# Shaping a minibinder against a DUF1870 family protein

The starting design is a 69-residue helical minibinder that lays its first two helices against a DUF1870 family protein from Photobacterium.

Target sequence: MTNYELQALRKLLFLDVAEAAKEVGEVTTRTWQRWEDGSRKVPQDIANQMNDWCQLYSDMLDDKRMNNKDITYYKALDDYENATGKRNVVVWRLTQAIYSILLLERLRTNGLD

Starting binder sequence: MTERERYIEEILDRYERRVDKADSRRQYRSYRKSLSASAELLGLLGLPPELAERFASLLQRYEEKERAQ

In silico complex, binder last:
Amino acid sequence: MTNYELQALRKLLFLDVAEAAKEVGEVTTRTWQRWEDGSRKVPQDIANQMNDWCQLYSDMLDDKRMNNKDITYYKALDDYENATGKRNVVVWRLTQAIYSILLLERLRTNGLD
Amino acid sequence: MTERERYIEEILDRYERRVDKADSRRQYRSYRKSLSASAELLGLLGLPPELAERFASLLQRYEEKERAQ
């Protein structure tokens, strides 16, 4: 996995650098920054974890296409926690990412409704 | 069985195939986190009780494997 691919996948998952460092890497923000700027090689276990999170994102997009239930956009982690009782940062960010791609798909097909 | 339920079972089957194939505590933790996230997200979209029980059972197996490393 290249440093460009790592940054692209992090942004695809809606994670900021501090969130990815803590929740995925279990490392400092600075360590994650060094992987993304290319001054350190992306470890294979980090690449594997990012691929697994992206597979989960893909699975949820496929599930959402088979399910007409609306997904809620939670602006803040506290809003997600208040609604769900869970404080999982990666899951909260995935709800934002899923909402955003489905919105884009709707705009491409039908325009603003 | 609906198409959606069949698809969710394929997700579960992927994790079942992995549960005996990881070789480190870190790898089991990583799989447990993504499996738990799958259950949480599917729960928001509606998860049939039988499939929710399969997620819970499989999560417990991953936790046991993680501790055994």

All structures and binding effects described here are inferred by computation, not observed in experiments.

Binder helix 1 follows an acidic stretch of the target, including D52, D59 and D63. Helix 2 runs from the target's E26 and D45, past W53, to a hydrophobic patch formed by M60, V91 and L94. Each trial mutates the template, meaning the best design so far, and is compared with it.

## Trial 1: R4Q

Binder R4, in helix 1, forms a salt bridge with target D63 and lies against M66. Can neutral glutamine stand in for it?

The mutation is predicted to weaken binding. Q4 only grazes the target, and binder Y7 loses its hydrogen bonds to target D59 and D62. The positive charge probably helps secure this end of the helix.

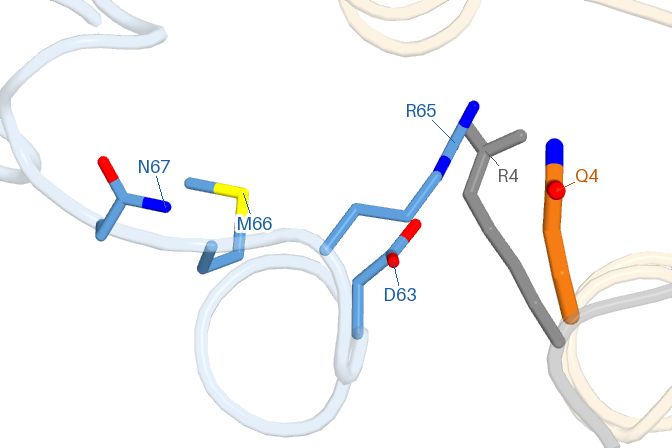
R4Q beside target D63, R65, M66 and N67, with the old side chain gray, the new one orange and target residues blue. In every panel, a dashed line is a polar contact in that particular model; the text follows the consensus of the predictions, so the two can differ.

## Trial 2: S34W

Binder S34, midway along helix 2, just brushes target W53 and L56. What does a much larger side chain do here?

Predicted affinity holds about level. W34 rests against target D52, W53 and L56 and hydrogen-bonds to the D52 backbone. Helix 1 both gains and loses contacts, so the effects may cancel.

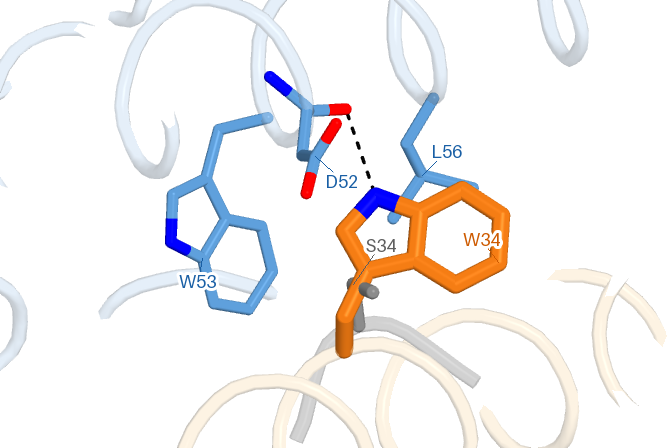
S34W with target D52, W53 and L56.

## Trial 3: L41M

Binder L41, in helix 2, sits on target M60, V91 and L94. How does flexible methionine compare?

The modelled interface is essentially as good as before. M41 keeps those partners and also reaches target L56 and T95. The patch seems to accept either hydrophobic side chain.

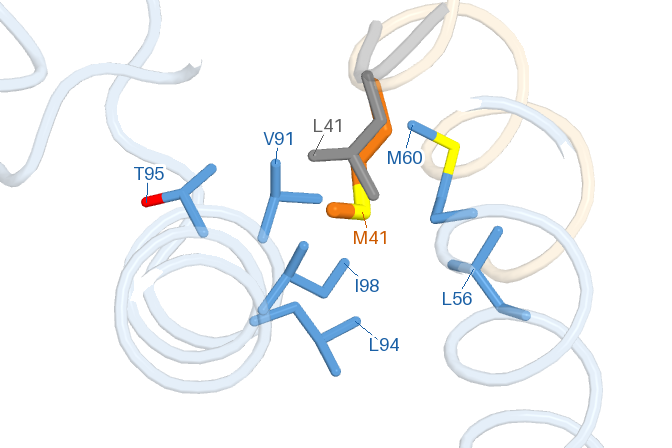
L41M among target L56, M60, V91, L94, T95 and I98.

## Trial 4: R26E/L44A

In helix 2, binder R26 pairs with target D45 and hydrogen-bonds to the G25 backbone, while binder L44 leans on target T84. What follows from reversing one's charge and shortening the other?

Predicted affinity falls sharply. Neither new residue keeps a stable contact. Glutamate may be repelled by target D45, and alanine offers less hydrophobic surface, but their shares cannot be separated.

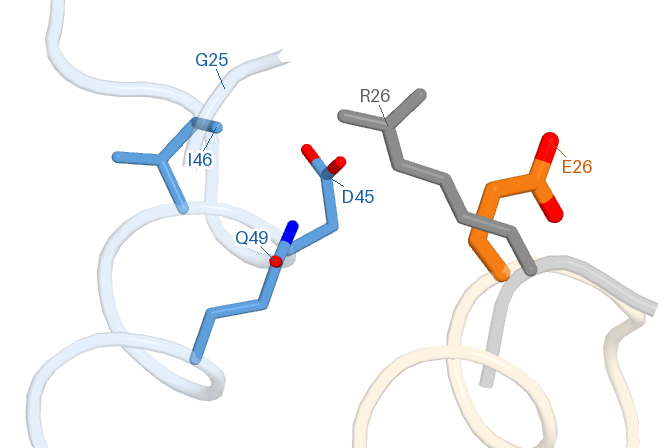
R26E near target G25, D45, I46 and Q49.

## Trial 5: E3G/L45D

Binder E3, in helix 1, touches target M66. Binder L45, in helix 2, rests on target K64 and makes a backbone hydrogen bond to N67. How do glycine and aspartate fare?

Predicted binding is largely unchanged. G3 hardly reaches target M66 and D45 of the binder makes no lasting contact, while binder S34 gains a hydrogen bond to target D52. The lost contacts may be peripheral.

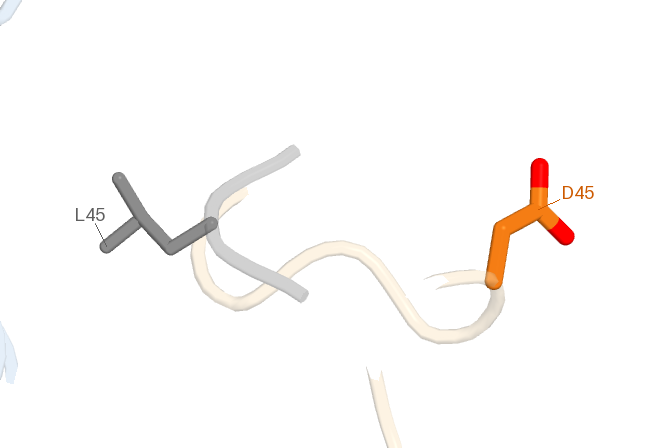
L45D, with the old binder laid onto the new pose and no target residue near enough to draw.

## Trial 6: I8M

Binder I8, in helix 1, has only a glancing contact with target D63. Does methionine make a difference?

The modelled interface deteriorates. M8 finds no consistent partner, and binder L45 leaves target K64. These small shifts do not explain the result well, though isoleucine might support the binder's own fold.

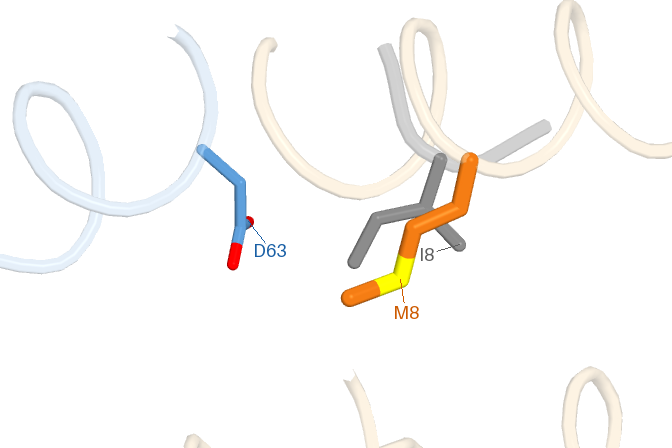
I8M beside target D63.

## Trial 7: E40K

Binder E40, in helix 2, hydrogen-bonds to target Y80 and lies against K86 and V91. What happens when its charge is reversed?

The mutation is predicted to weaken binding greatly. The variant cannot be placed on the target reliably, so its contacts are unknown. Lysine cannot accept a hydrogen bond as glutamate does, and it plausibly repels target K86.

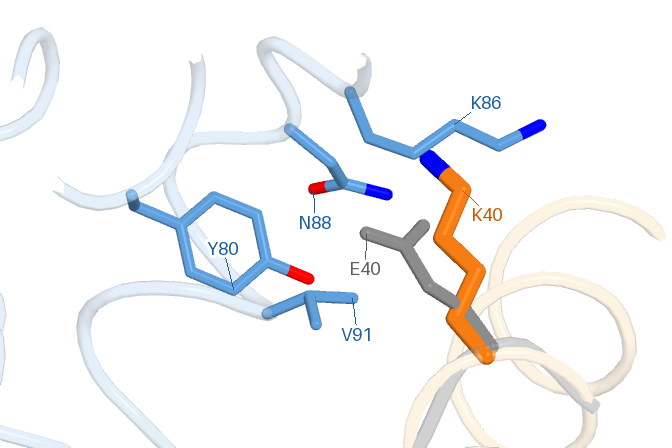
E40K laid onto the earlier design's pose, with target Y80, K86, N88 and V91.

## Trial 8: Y31L

Binder Y31, in helix 2, presses against target D52. What comes of replacing its ring with leucine?

The mutation is predicted to strengthen binding, and this variant becomes the template. L31 barely meets target D52, while binder S38 now settles against target L56. Removing the ring may let the helix seat more comfortably, or leave the acidic side chain better exposed to water.

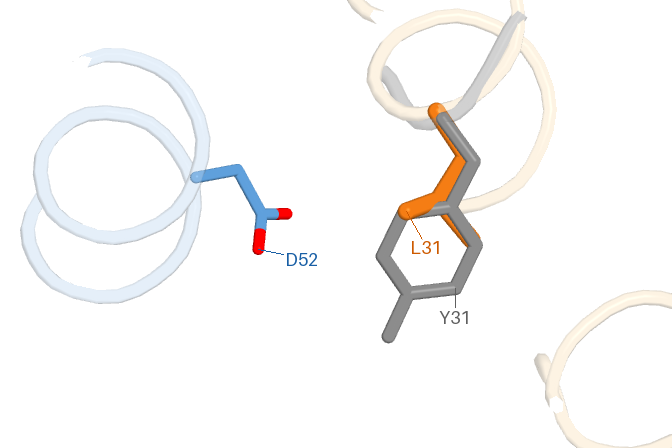
Y31L beside target D52.

## Trial 9: S38A

Binder S38, in helix 2, now contacts target L56. Does its hydroxyl matter?

Predicted affinity scarcely moves. A38 only skims target L56, which binder L41 now reaches. The hydroxyl appears dispensable, perhaps because a neighbor can cover the same surface.

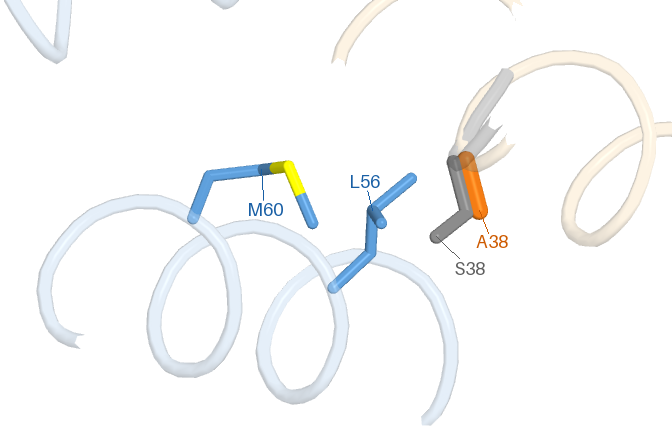
S38A with target L56 and M60.

## Trial 10: R26Q/S38A

Binder R26 holds target D45 and the G25 backbone, and binder S38 touches target L56. What if both are replaced, by glutamine and alanine?

The modelled interface rates about the same. Q26 merely grazes target D45 and Q49, and A38 grazes L56. Binder K33 gains a hydrogen bond to the target's E23 backbone, and binder L41 reaches target L56. The salt bridge at position 26 appears expendable in this setting.

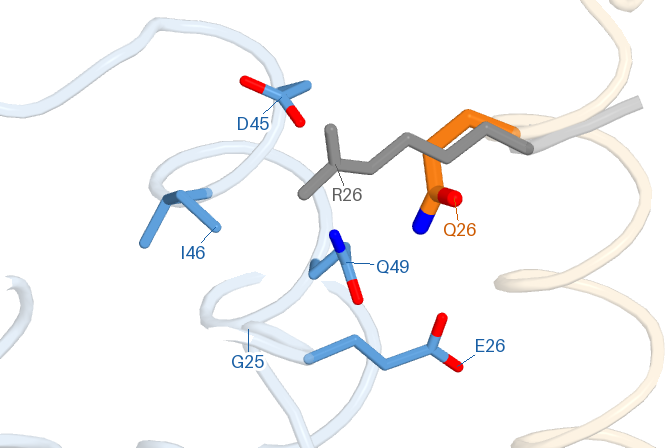
R26Q near target G25, E26, D45, I46 and Q49.

## Trial 11: R4F/R26Q

Binder R4 pairs with target D63 and touches M66 and N67, while binder R26 pairs with target D45. How does the design respond to exchanging both arginines?

Predicted affinity drops steeply. F4 lies against target D63 and R65 without a salt bridge, Q26 makes only faint contact, and binder Y7 shifts away from target D62. Since R26Q was tolerated in trial 10, R4F is the likelier cause, though this pair cannot establish that.

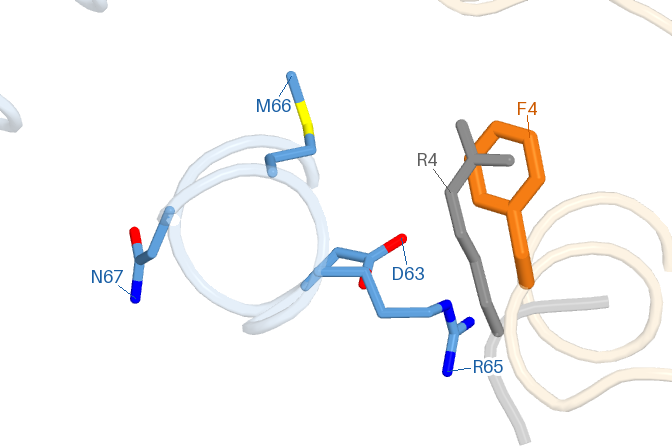
R4F with target D63, R65, M66 and N67.

## Trial 12: R4Y

Can tyrosine, an aromatic residue able to hydrogen-bond, take over binder R4's contacts with target D63, M66 and N67?

The modelled interface deteriorates badly. Y4 retains only contact with target D63, and binder Y7 loses its hydrogen bond to target D62. A hydroxyl seems a poor substitute for a positive charge beside this acidic surface.

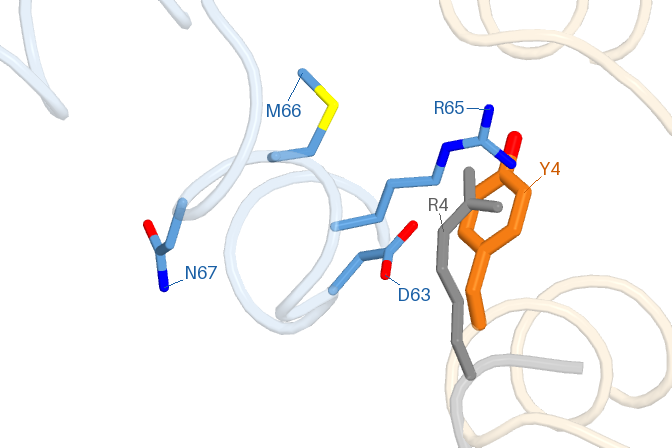
R4Y with target D63, R65, M66 and N67.

## Trial 13: S34V/L41M

Binder S34 lightly touches target W53 and L56, and binder L41 covers target M60, V91 and L94. What do valine and methionine do together?

Predicted affinity rises, and both mutations join Y31L in the template. V34 fits against target D52, W53 and L56, M41 keeps leucine's partners, and binder K33 gains a hydrogen bond to the target's E23 backbone. Compact valine may fill space that serine leaves empty. L41M alone was neutral on the earlier template, but S34V is not tested alone, so the credit stays with the pair.

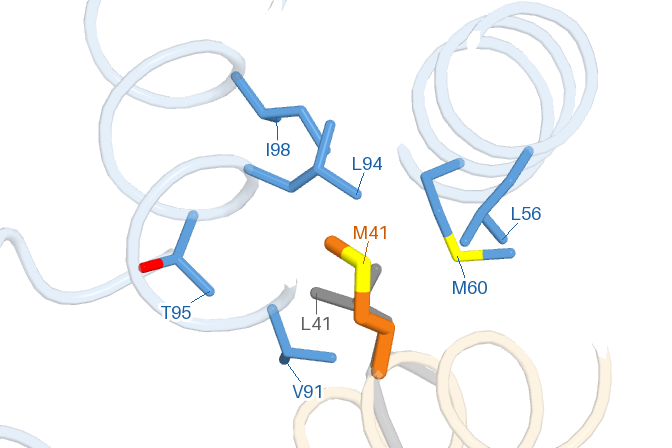
L41M among target L56, M60, V91, L94, T95 and I98.

## Trial 14: L44N

In this template, binder L44 is only loosely in touch with target K69, Y80, T84 and T95. How does polar asparagine compare?

Predicted binding stays much the same. N44 hydrogen-bonds to target Y80, which may only offset the cost of drawing a polar group away from water.

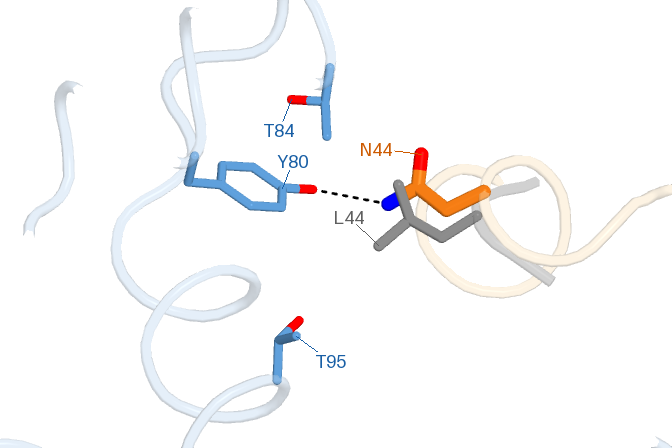
L44N with target Y80, T84 and T95.

## Trial 15: R26Q/E53Q

Binder R26 still engages target D45 and G25, while binder E53, in helix 3, has no regular target partner. What does glutamine do at both positions?

Predicted affinity is nearly unchanged. Q26 brushes target E26 and Q49, and Q53 stays clear of the interface. Again, the charge at position 26 looks optional.

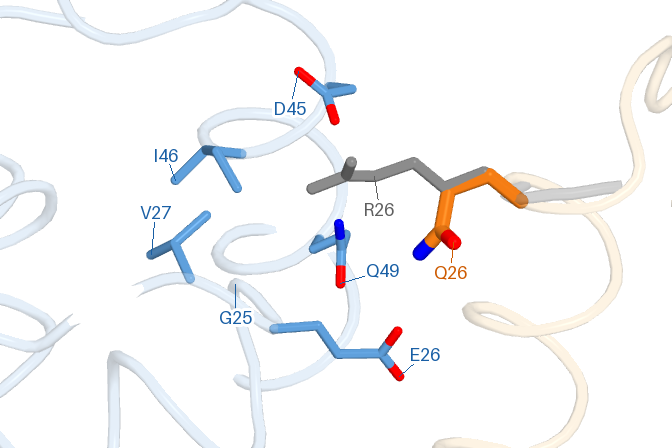
R26Q near target G25, E26, V27, D45, I46 and Q49.

## Trial 16: R4F

Binder R4 bridges to target D63 and rests on M66. What does phenylalanine do as the only mutation?

It is predicted to weaken binding severely. F4 touches target D63 and N67, but the salt bridge is gone and binder L42 loses contact with target D63. R4F therefore suffices for a large loss here, probably because a ring cannot replace the charge pairing.

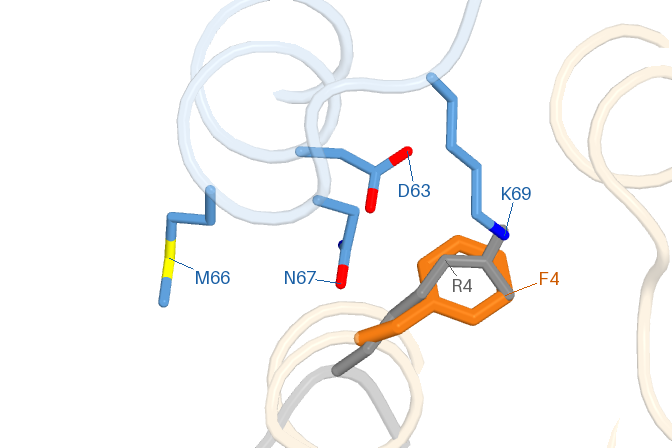
R4F with target D63, M66, N67 and K69.

## Trial 17: L42I

Binder L42, in helix 2, lies against target M60 and D63. Does moving the side chain's branch point matter?

The modelled interface neither improves nor deteriorates appreciably. I42 lets go of target D63 but keeps M60, which is probably the more useful partner for a hydrophobic residue.

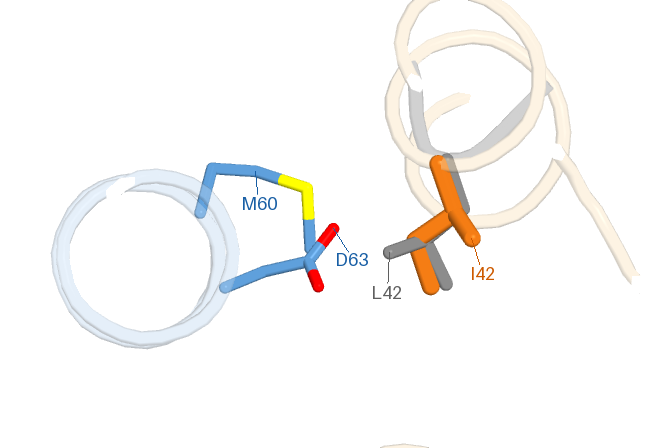
L42I with target M60 and D63.

## Trial 18: E40S

Binder E40 now hydrogen-bonds to target Y80 and N88 and lies against K86 and V91. Can short, neutral serine do the same job?

Predicted affinity falls. S40 hydrogen-bonds to target K86 but misses the other partners. Glutamate's reach and charge both seem useful, consistent with the larger loss on reversing that charge.

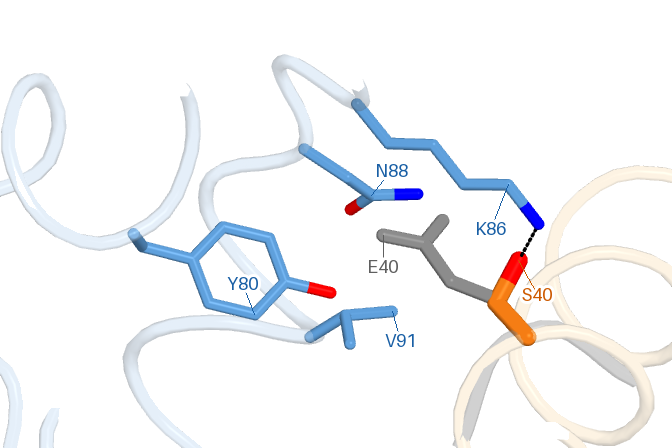
E40S with target Y80, K86, N88 and V91.

## Trial 19: R26K

Binder R26 forms a salt bridge with target D45 and a hydrogen bond to the G25 backbone. What changes with lysine?

Predicted binding holds steady. K26 keeps the salt bridge but not the hydrogen bond, which apparently contributes little.

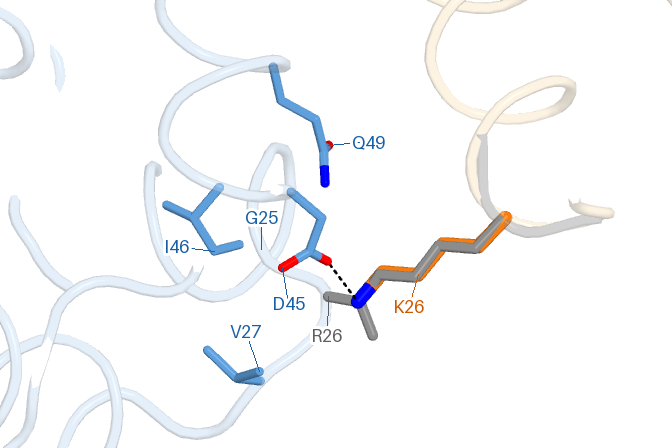
R26K near target G25, V27, D45, I46 and Q49.

## The final design

The best design carries Y31L/S34V/L41M. It is predicted to bind far better than the starting design, and its interface is modelled with confidence.

Final binder sequence: MTERERYIEEILDRYERRVDKADSRRQYRSLRKVLSASAEMLGLLGLPPELAERFASLLQRYEEKERAQ

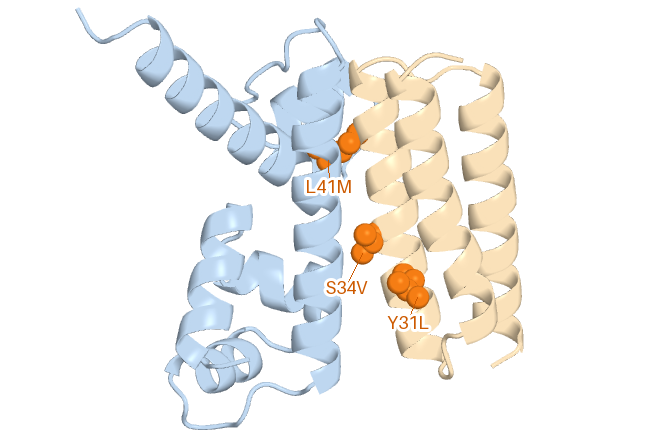
The final complex, with the target pale blue, the binder pale orange and side chains that differ from the start as orange spheres.

## What this target wants from a binder

The predictions favor charged anchors on both helices: arginine at binder position 4, facing target D63, and glutamate at 40, reaching target Y80 and N88 beside K86. Binder Y7, R14 and R18 also line the target's acidic helix, and R29 and K33 pair with target E26, though none is tested by mutation.

Along helix 2, the predictions favor moderately sized hydrophobic side chains: leucine over tyrosine at 31, and valine at 34, against target W53 and L56, together with methionine at 41, on target M60, V91 and L94. Position 42 takes leucine or isoleucine against target M60. Position 26 tolerates lysine and, in the pairs tried, glutamine, while 38 accepts alanine and 44 asparagine.

The predictions argue against glutamine or aromatic rings at 4, lysine or serine at 40, methionine at 8, and the combination R26E/L44A. Extra contacts alone do not reliably raise predicted affinity.